# Antibody Fv design against a glutaredoxin-like protein

Target, a glutaredoxin-like protein from Acidobacteriota: MEVKVYGTSWCEDTQRTLKQLSGFGVAYEYIDIEQDTEAARWVREQNGGKQRTPTLEVGGQILSVPDEEELESVLREKGFMA

Starting Fv: VH: QVQLVQSGAEVKKPGSSVKVSCKASGGDSDLYVVSWVRQAPGQGLEWMGWIIPLIDKTNYAQKFQGRVIITADESSNTAYMELNSLKSEDTAVYYCAKAVDDDDDDDDDGFTIKFSIWGQGTMVTVSS VL: DIVLTQTPLSLPVSLGDQASISCRSSQSVEDSDGYSYLHWYLQKPGQSPKLLIYKVSKRDSGVPDRFSGSGSGTDFTLKISRVEAEDLGVYFCSQIGRGRRLTFGAGTKLELK

Folding the sequences together gives this model.
Amino acid sequence: MEVKVYGTSWCEDTQRTLKQLSGFGVAYEYIDIEQDTEAARWVREQNGGKQRTPTLEVGGQILSVPDEEELESVLREKGFMA
Amino acid sequence: QVQLVQSGAEVKKPGSSVKVSCKASGGDSDLYVVSWVRQAPGQGLEWMGWIIPLIDKTNYAQKFQGRVIITADESSNTAYMELNSLKSEDTAVYYCAKAVDDDDDDDDDGFTIKFSIWGQGTMVTVSS
Amino acid sequence: DIVLTQTPLSLPVSLGDQASISCRSSQSVEDSDGYSYLHWYLQKPGQSPKLLIYKVSKRDSGVPDRFSGSGSGTDFTLKISRVEAEDLGVYFCSQIGRGRRLTFGAGTKLELK
Repeated sequence: MEVKVYGTSWCEDTQRTLKQLSGFGVAYEYIDIEQDTEAARWVREQNGGKQRTPTLEVGGQILSVPDEEELESVLREKGFMA
Repeated sequence: QVQLVQSGAEVKKPGSSVKVSCKASGGDSDLYVVSWVRQAPGQGLEWMGWIIPLIDKTNYAQKFQGRVIITADESSNTAYMELNSLKSEDTAVYYCAKAVDDDDDDDDDGFTIKFSIWGQGTMVTVSS
Repeated sequence: DIVLTQTPLSLPVSLGDQASISCRSSQSVEDSDGYSYLHWYLQKPGQSPKLLIYKVSKRDSGVPDRFSGSGSGTDFTLKISRVEAEDLGVYFCSQIGRGRRLTFGAGTKLELK
């Protein structure tokens, strides 16, 4: 059971999402796609060929650049939030 | 709107150190990338380094490697640049700048790295 | 590191002139995402640098449309269609491409004849 965040540290949306996850008390794995060409390709595959960051995997569900409301909803649905 | 306010001017002796602060306030004042750039009198802009506080990552220009330390305190939205072993050629205005990923183009499949928010500058004078 | 070479270093103009400033990089500034993170700043005397153009050709908020950027590969240009007095100052190109090591050109001083 895991939350993964694929992004770059230079992306404001990525940093915002990481801060939201921390604020929710949700543990996550951060994958820096600038350092991982395979992960970057996977991100593009999930986004119609575009490198959209952050792209998350939340209990098997893929979220592309979610807003806080969507992220919180999926986290609760998947059991990552109490 | 977000503002960067830097600490005041300093006069230093050769061989000493200086630590300049840069506080973000107003709007979305979170630190996510802060760069330090200096400008000697009558000269161009010279990058010193940047910090990404969330992942505790820094990168320094080769010229300053070993003399510069860039840190941040996320709880106070303040970044710091410390320059050690000061020499007269370190006399300059020191700027902090905050990156903003603000690209309103719908077809972008990347992000924008631009430094659109700058502090007012801090004059550091090194003289014997 | 990527070296940016600006020409000319000084550009004397009359108000209303078209101005053109060149920035050449020592290697491609294109990132892995296909974009070139080449930017242009204006610094007026006693002021902090102000971002004008980012990603080669995009104007930052509030920048008049008389400013335009173009280029690709290693050759980039900033144009001002009709110079106004508020446009005088020093223009810098900058890049933050692969490696994320920021560099600046030496600057071009736009000044009255």

The site centres on a target loop, T8 to C11, whose W10 meets side chains from both antibody chains. Beside it lie the helical residues E12, Q15, L18 and K19, and a second stretch that includes Y30, D32 and E34. Antibody residues are marked heavy or light, and numbering is sequential along each chain.

All structures and changes in binding here come from computation, not experiment. Each design is built on and compared with the baseline, the best design so far.

## 1. Heavy D101->Q

Heavy D101, in CDR-H3, rests against target E12. With glutamine there, the modelled interface is essentially unchanged, and the starting Fv remains the baseline. The amide adds hydrogen bonds to the backbone of target E12 and D13, with no evident benefit.

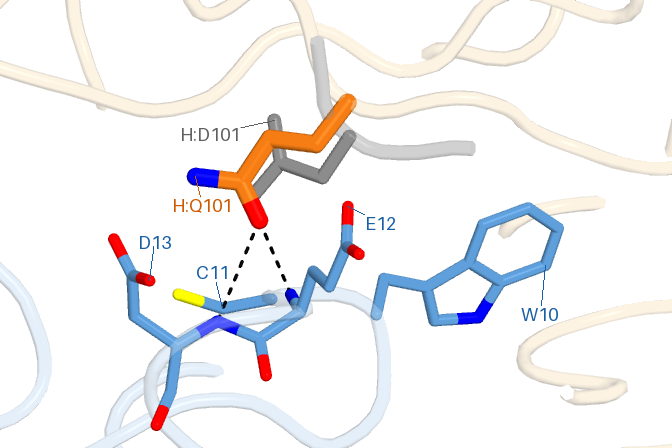
Heavy D101->Q beside target W10 to D13, with the old side chain gray, the new one orange and the target blue. Here and below, any dashes link polar atoms that lie close in one sampled model; the text follows the consensus of the predictions, so the two can differ.

## 2. Heavy I55->L

In CDR-H2, heavy I55 touches target S9. The modelled interface improves, making this the baseline. Leucine touches the same serine, so the contacts do not explain the gain; its different branching may simply fit better.

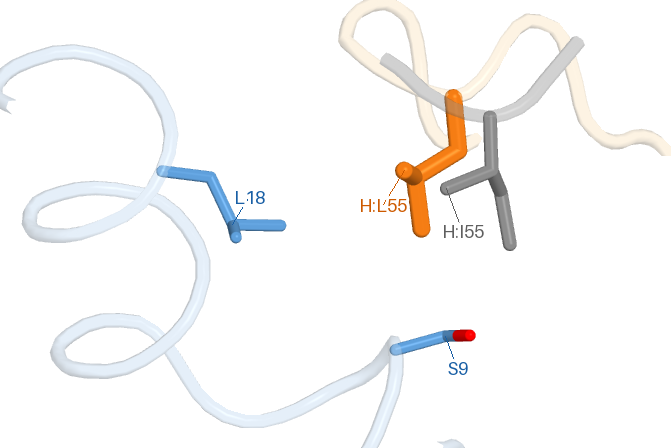
Heavy I55->L with target S9 and L18.

## 3. Heavy V33->Q/I52->Y/D107->Y

Heavy V33 and I52 both lie against target W10, and the isoleucine also meets S9. Heavy D107 has no lasting contact. The modelled interface deteriorates sharply, and the mutations are dropped. No reliable binding pose emerges. A polar group or a bulkier ring beside the tryptophan could be responsible, but the effects cannot be separated.

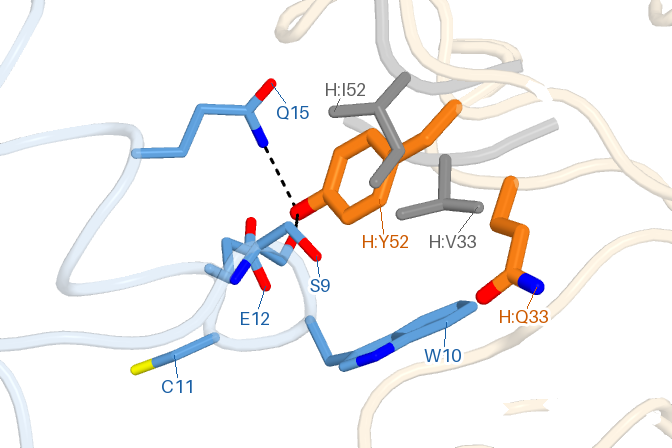
Heavy V33->Q/I52->Y near target S9, W10 and Q15.

## 4. Heavy L54->V/L55->I/D101->N

Heavy L54 contacts target Q15 and K19, heavy L55 meets S9, and heavy D101 hydrogen-bonds to the E12 backbone. The modelled interface holds level, so the baseline stays.

The valine also reaches target L18, the asparagine hydrogen-bonds to E12, and heavy E74 gains a salt bridge to K19. The isoleucine only grazes the target. Since it reverses design 2, it may cancel a gain made elsewhere.

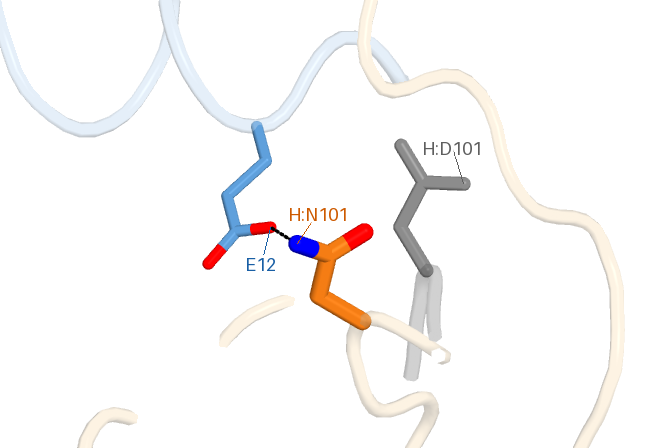
Heavy D101->N at target E12, with the old binder overlaid on the new pose.

## 5. Heavy Y32->T/V33->I/L55->R

In CDR-H1, heavy Y32 lies along target E12 and Q15, and heavy V33 against W10. Heavy L55 touches target S9. This set is discarded after a large deterioration of the modelled interface. The Fv cannot be placed with confidence, leaving the cause uncertain. Crowding near target W10 and a charge in place of leucine are both plausible.

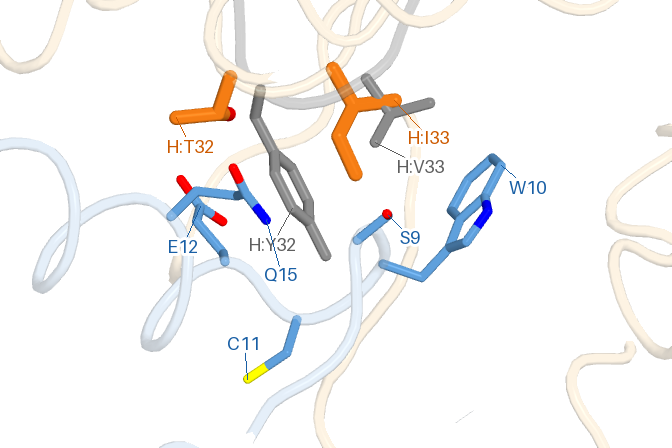
Heavy Y32->T/V33->I near target W10, E12 and Q15.

## 6. Heavy D103->Y/heavy F111->Y/light R100->Y

Heavy D103 has no stable partner, while heavy F111 covers target W10 and C11. Light R100, in CDR-L3, leans on target W10 and forms a salt bridge with E34. Little changes in the modelled interface, and the baseline stands.

Heavy Y103 stays unengaged and heavy Y111 keeps the ring contacts. Light Y100 hydrogen-bonds to target E34, perhaps standing in for the salt bridge.

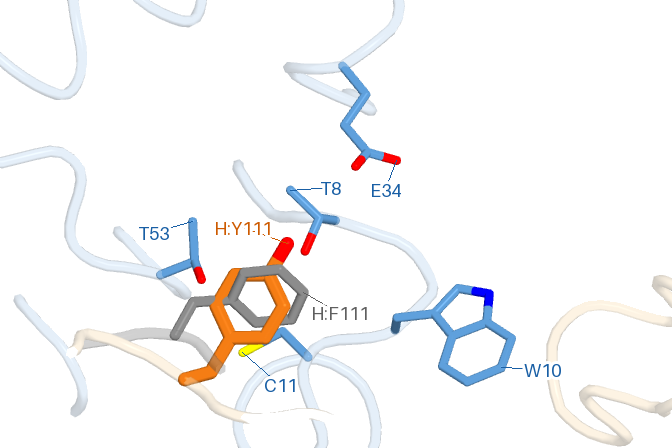
Heavy F111->Y among target T8, W10, C11 and E34.

## 7. Heavy L54->V/light G99->D

Heavy L54 sits on target Q15 and K19, and light G99 makes no consistent contact. Together the mutations improve the modelled interface, and both enter the baseline.

The valine adds target L18, as does heavy L55, and heavy I52 now reaches Q15. Light D99 finds no steady partner. A shorter side chain may let CDR-H2 settle against the helix, though neither mutation is tested alone.

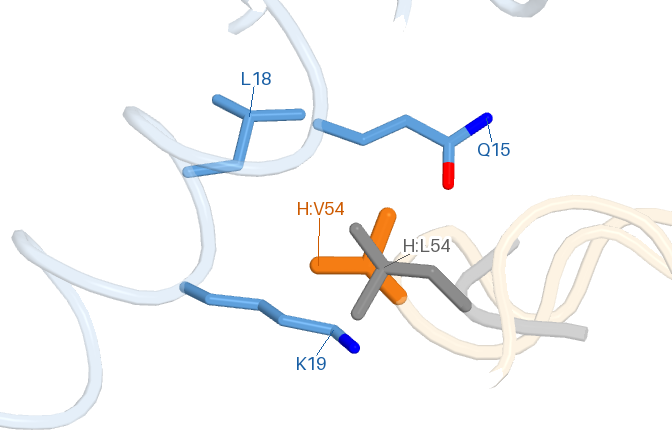
Heavy L54->V against target Q15, L18 and K19.

## 8. Light R100->W

Light R100 touches target W10 and pairs with E34. The modelled interface deteriorates severely, so arginine stays. The new tryptophan touches both residues but loses the salt bridge. Given design 6, the target carboxylate probably needs a charged or hydrogen-bonding partner, which bulk cannot replace.

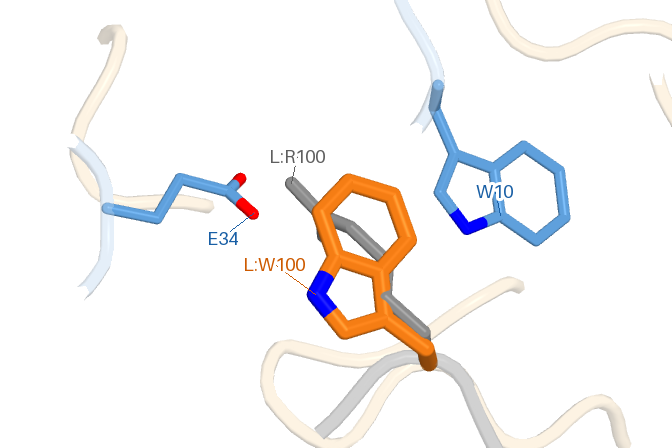
Light R100->W with target W10 and E34.

## 9. Heavy F111->S

The ring of heavy F111 rests on target W10 and C11. Removing it leaves the modelled interface about as good as before, and the baseline is retained. Serine only brushes target T8 and W10, suggesting that the ring contributes less than its contacts imply.

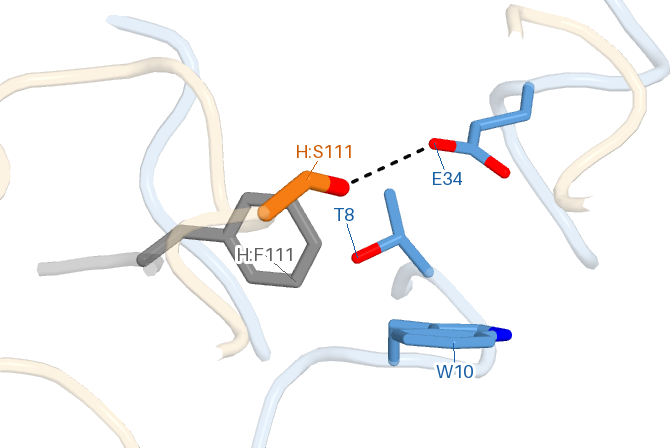
Heavy F111->S near target T8, W10 and E34, with the old binder overlaid on the new pose.

## 10. Heavy V33->L/heavy F111->Y/light I96->V

All three original residues contact target W10. The modelled interface deteriorates, and none of the mutations is kept.

The replacements still touch the tryptophan, heavy Y111 hydrogen-bonds to target E34, and heavy D108 forms a salt bridge with R52. However, heavy Y32 and I52 lose their hold on target W10. Reshaping its pocket seems to cost more than the new polar contacts return.

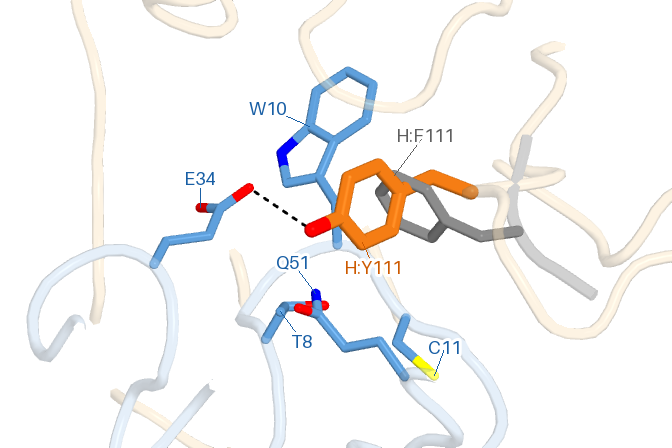
Heavy F111->Y with target T8, W10, C11 and E34.

## 11. Heavy D30->W

Heavy D30, in CDR-H1, forms a salt bridge with target K19. The modelled interface neither improves nor deteriorates appreciably, and aspartate remains. The tryptophan spreads over target E12, Q15, R16 and K19, apparently an even trade of charge pairing for surface contact.

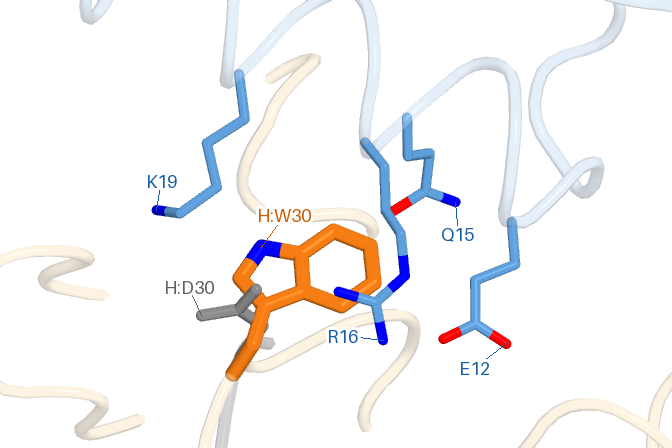
Heavy D30->W beside target E12, Q15, R16 and K19.

## 12. Heavy L55->F

In this baseline, heavy L55 sits among target S9, L18 and Y30. With phenylalanine the modelled interface deteriorates, so leucine is kept. The ring reaches the same residues, but heavy I52 loses target Q15 and heavy K57 loses its salt bridge to D32. The extra bulk probably displaces CDR-H2.

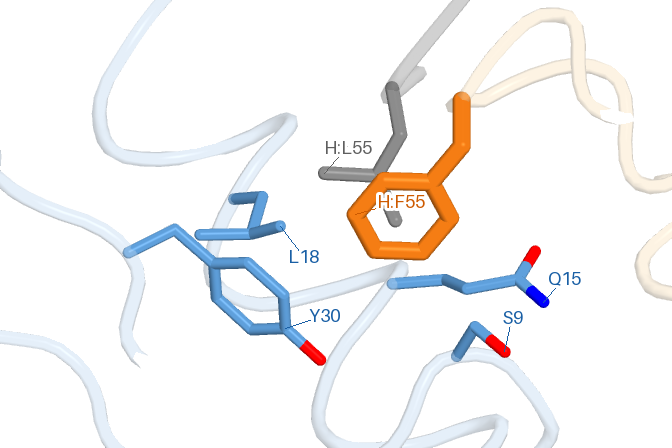
Heavy L55->F among target S9, Q15, L18 and Y30.

## 13. Heavy Y32->G/D101->Q/I113->V

Heavy Y32 spans target W10, C11, E12 and Q15, with hydrogen bonds to W10 and Q15. Heavy D101 contacts target E12, bringing like charges together, and heavy I113 touches W10. The result is an improved modelled interface and a new baseline.

The glycine scarcely meets target Q15, the valine keeps W10, and the glutamine hydrogen-bonds to the E12 backbone without charge repulsion. That relief may help, but the same mutation alone is neutral in design 1, so no single change can take the credit.

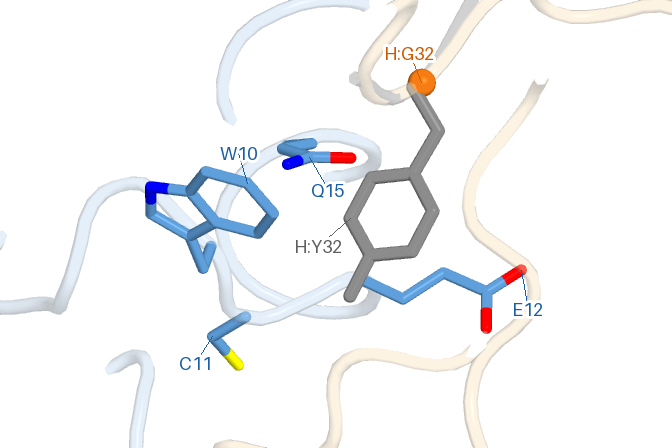
Heavy Y32->G near target W10, C11, E12 and Q15.

## 14. Heavy D30->E/heavy D108->W/light R100->A

Heavy D30 and light R100 form salt bridges with target K19 and E34 respectively, while heavy D108 skims K50 and Q51. A steep deterioration of the modelled interface follows, and the baseline is unchanged.

Both bridges disappear, although heavy E30 still touches target K19 and light A100 touches W10. Heavy W108 only grazes target R52. Losing the partner for target E34 is a likely contributor, as in design 8.

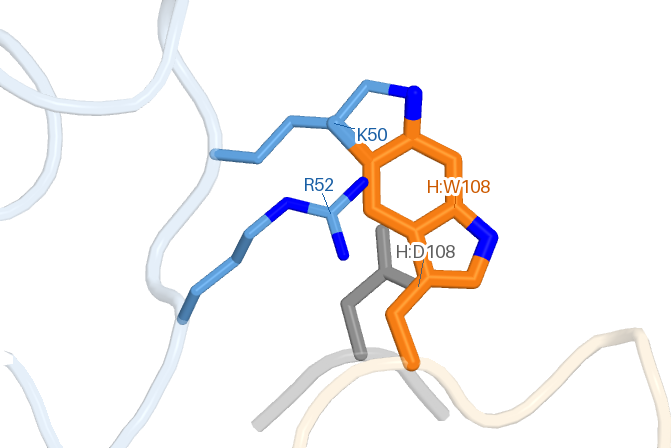
Heavy D108->W near target K50 and R52.

## 15. Heavy V113->F

Heavy V113, in CDR-H3, lies against target W10. The modelled interface improves, and the mutation is carried forward.

Phenylalanine keeps that contact, while heavy F111 shifts from target W10 to T8. Light R100 also leaves the tryptophan but keeps its salt bridge, and heavy D28 is no longer close to the like charge of target E12. The larger aromatic side chain plausibly fills the space beside the indole better.

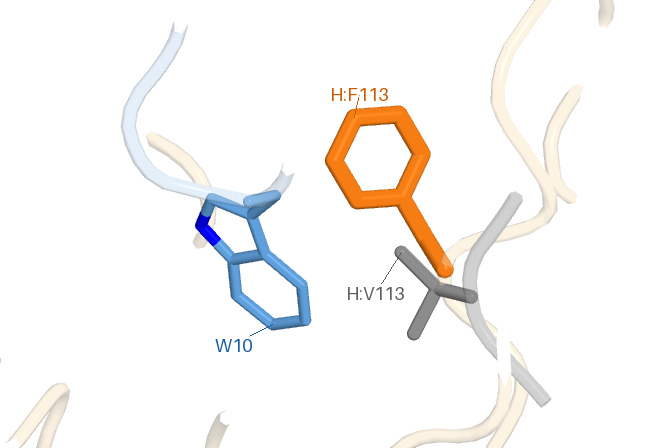
Heavy V113->F against target W10.

## The resulting Fv

Design 15 is the best overall: VH: QVQLVQSGAEVKKPGSSVKVSCKASGGDSDLGVVSWVRQAPGQGLEWMGWIIPVLDKTNYAQKFQGRVIITADESSNTAYMELNSLKSEDTAVYYCAKAVQDDDDDDDDGFTFKFSIWGQGTMVTVSS VL: DIVLTQTPLSLPVSLGDQASISCRSSQSVEDSDGYSYLHWYLQKPGQSPKLLIYKVSKRDSGVPDRFSGSGSGTDFTLKISRVEAEDLGVYFCSQIGRDRRLTFGAGTKLELK

It carries heavy Y32->G/L54->V/I55->L/D101->Q/I113->F and light G99->D. Its modelled interface is far better than that of the starting Fv, and is predicted with confidence.

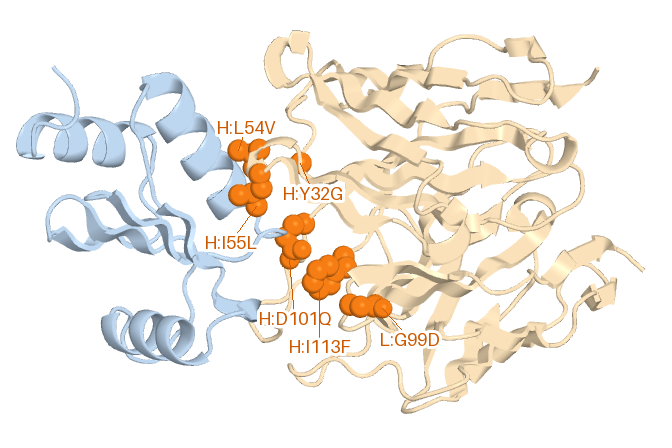
The final complex, with the target pale blue, the binder pale orange and side chains that differ from the start as orange spheres.

## What the target wants

The predictions favor a hydrophobic pocket around target W10, built from heavy V33, W50, I52, A99, F113 and F115 and light I96. Phenylalanine does better than valine at heavy 113, whereas the ring at heavy 111 appears dispensable where tested. Against the target helix, they favor modest aliphatic side chains: leucine at heavy 55 and probably valine at heavy 54.

At the rim, the favored arrangement pairs light R100 with target E34, heavy K57 with target D32, and heavy D30 with target K19, though tryptophan can replace that aspartate. A neutral glutamine at heavy 101 suits target E12 in combination with other changes.

The main things to avoid are leaving target E34 without a polar partner and placing a bulky ring at heavy 55. Changes at heavy 33 and 52 also call for caution: every design altering them fares worse in the predictions, although always alongside other mutations.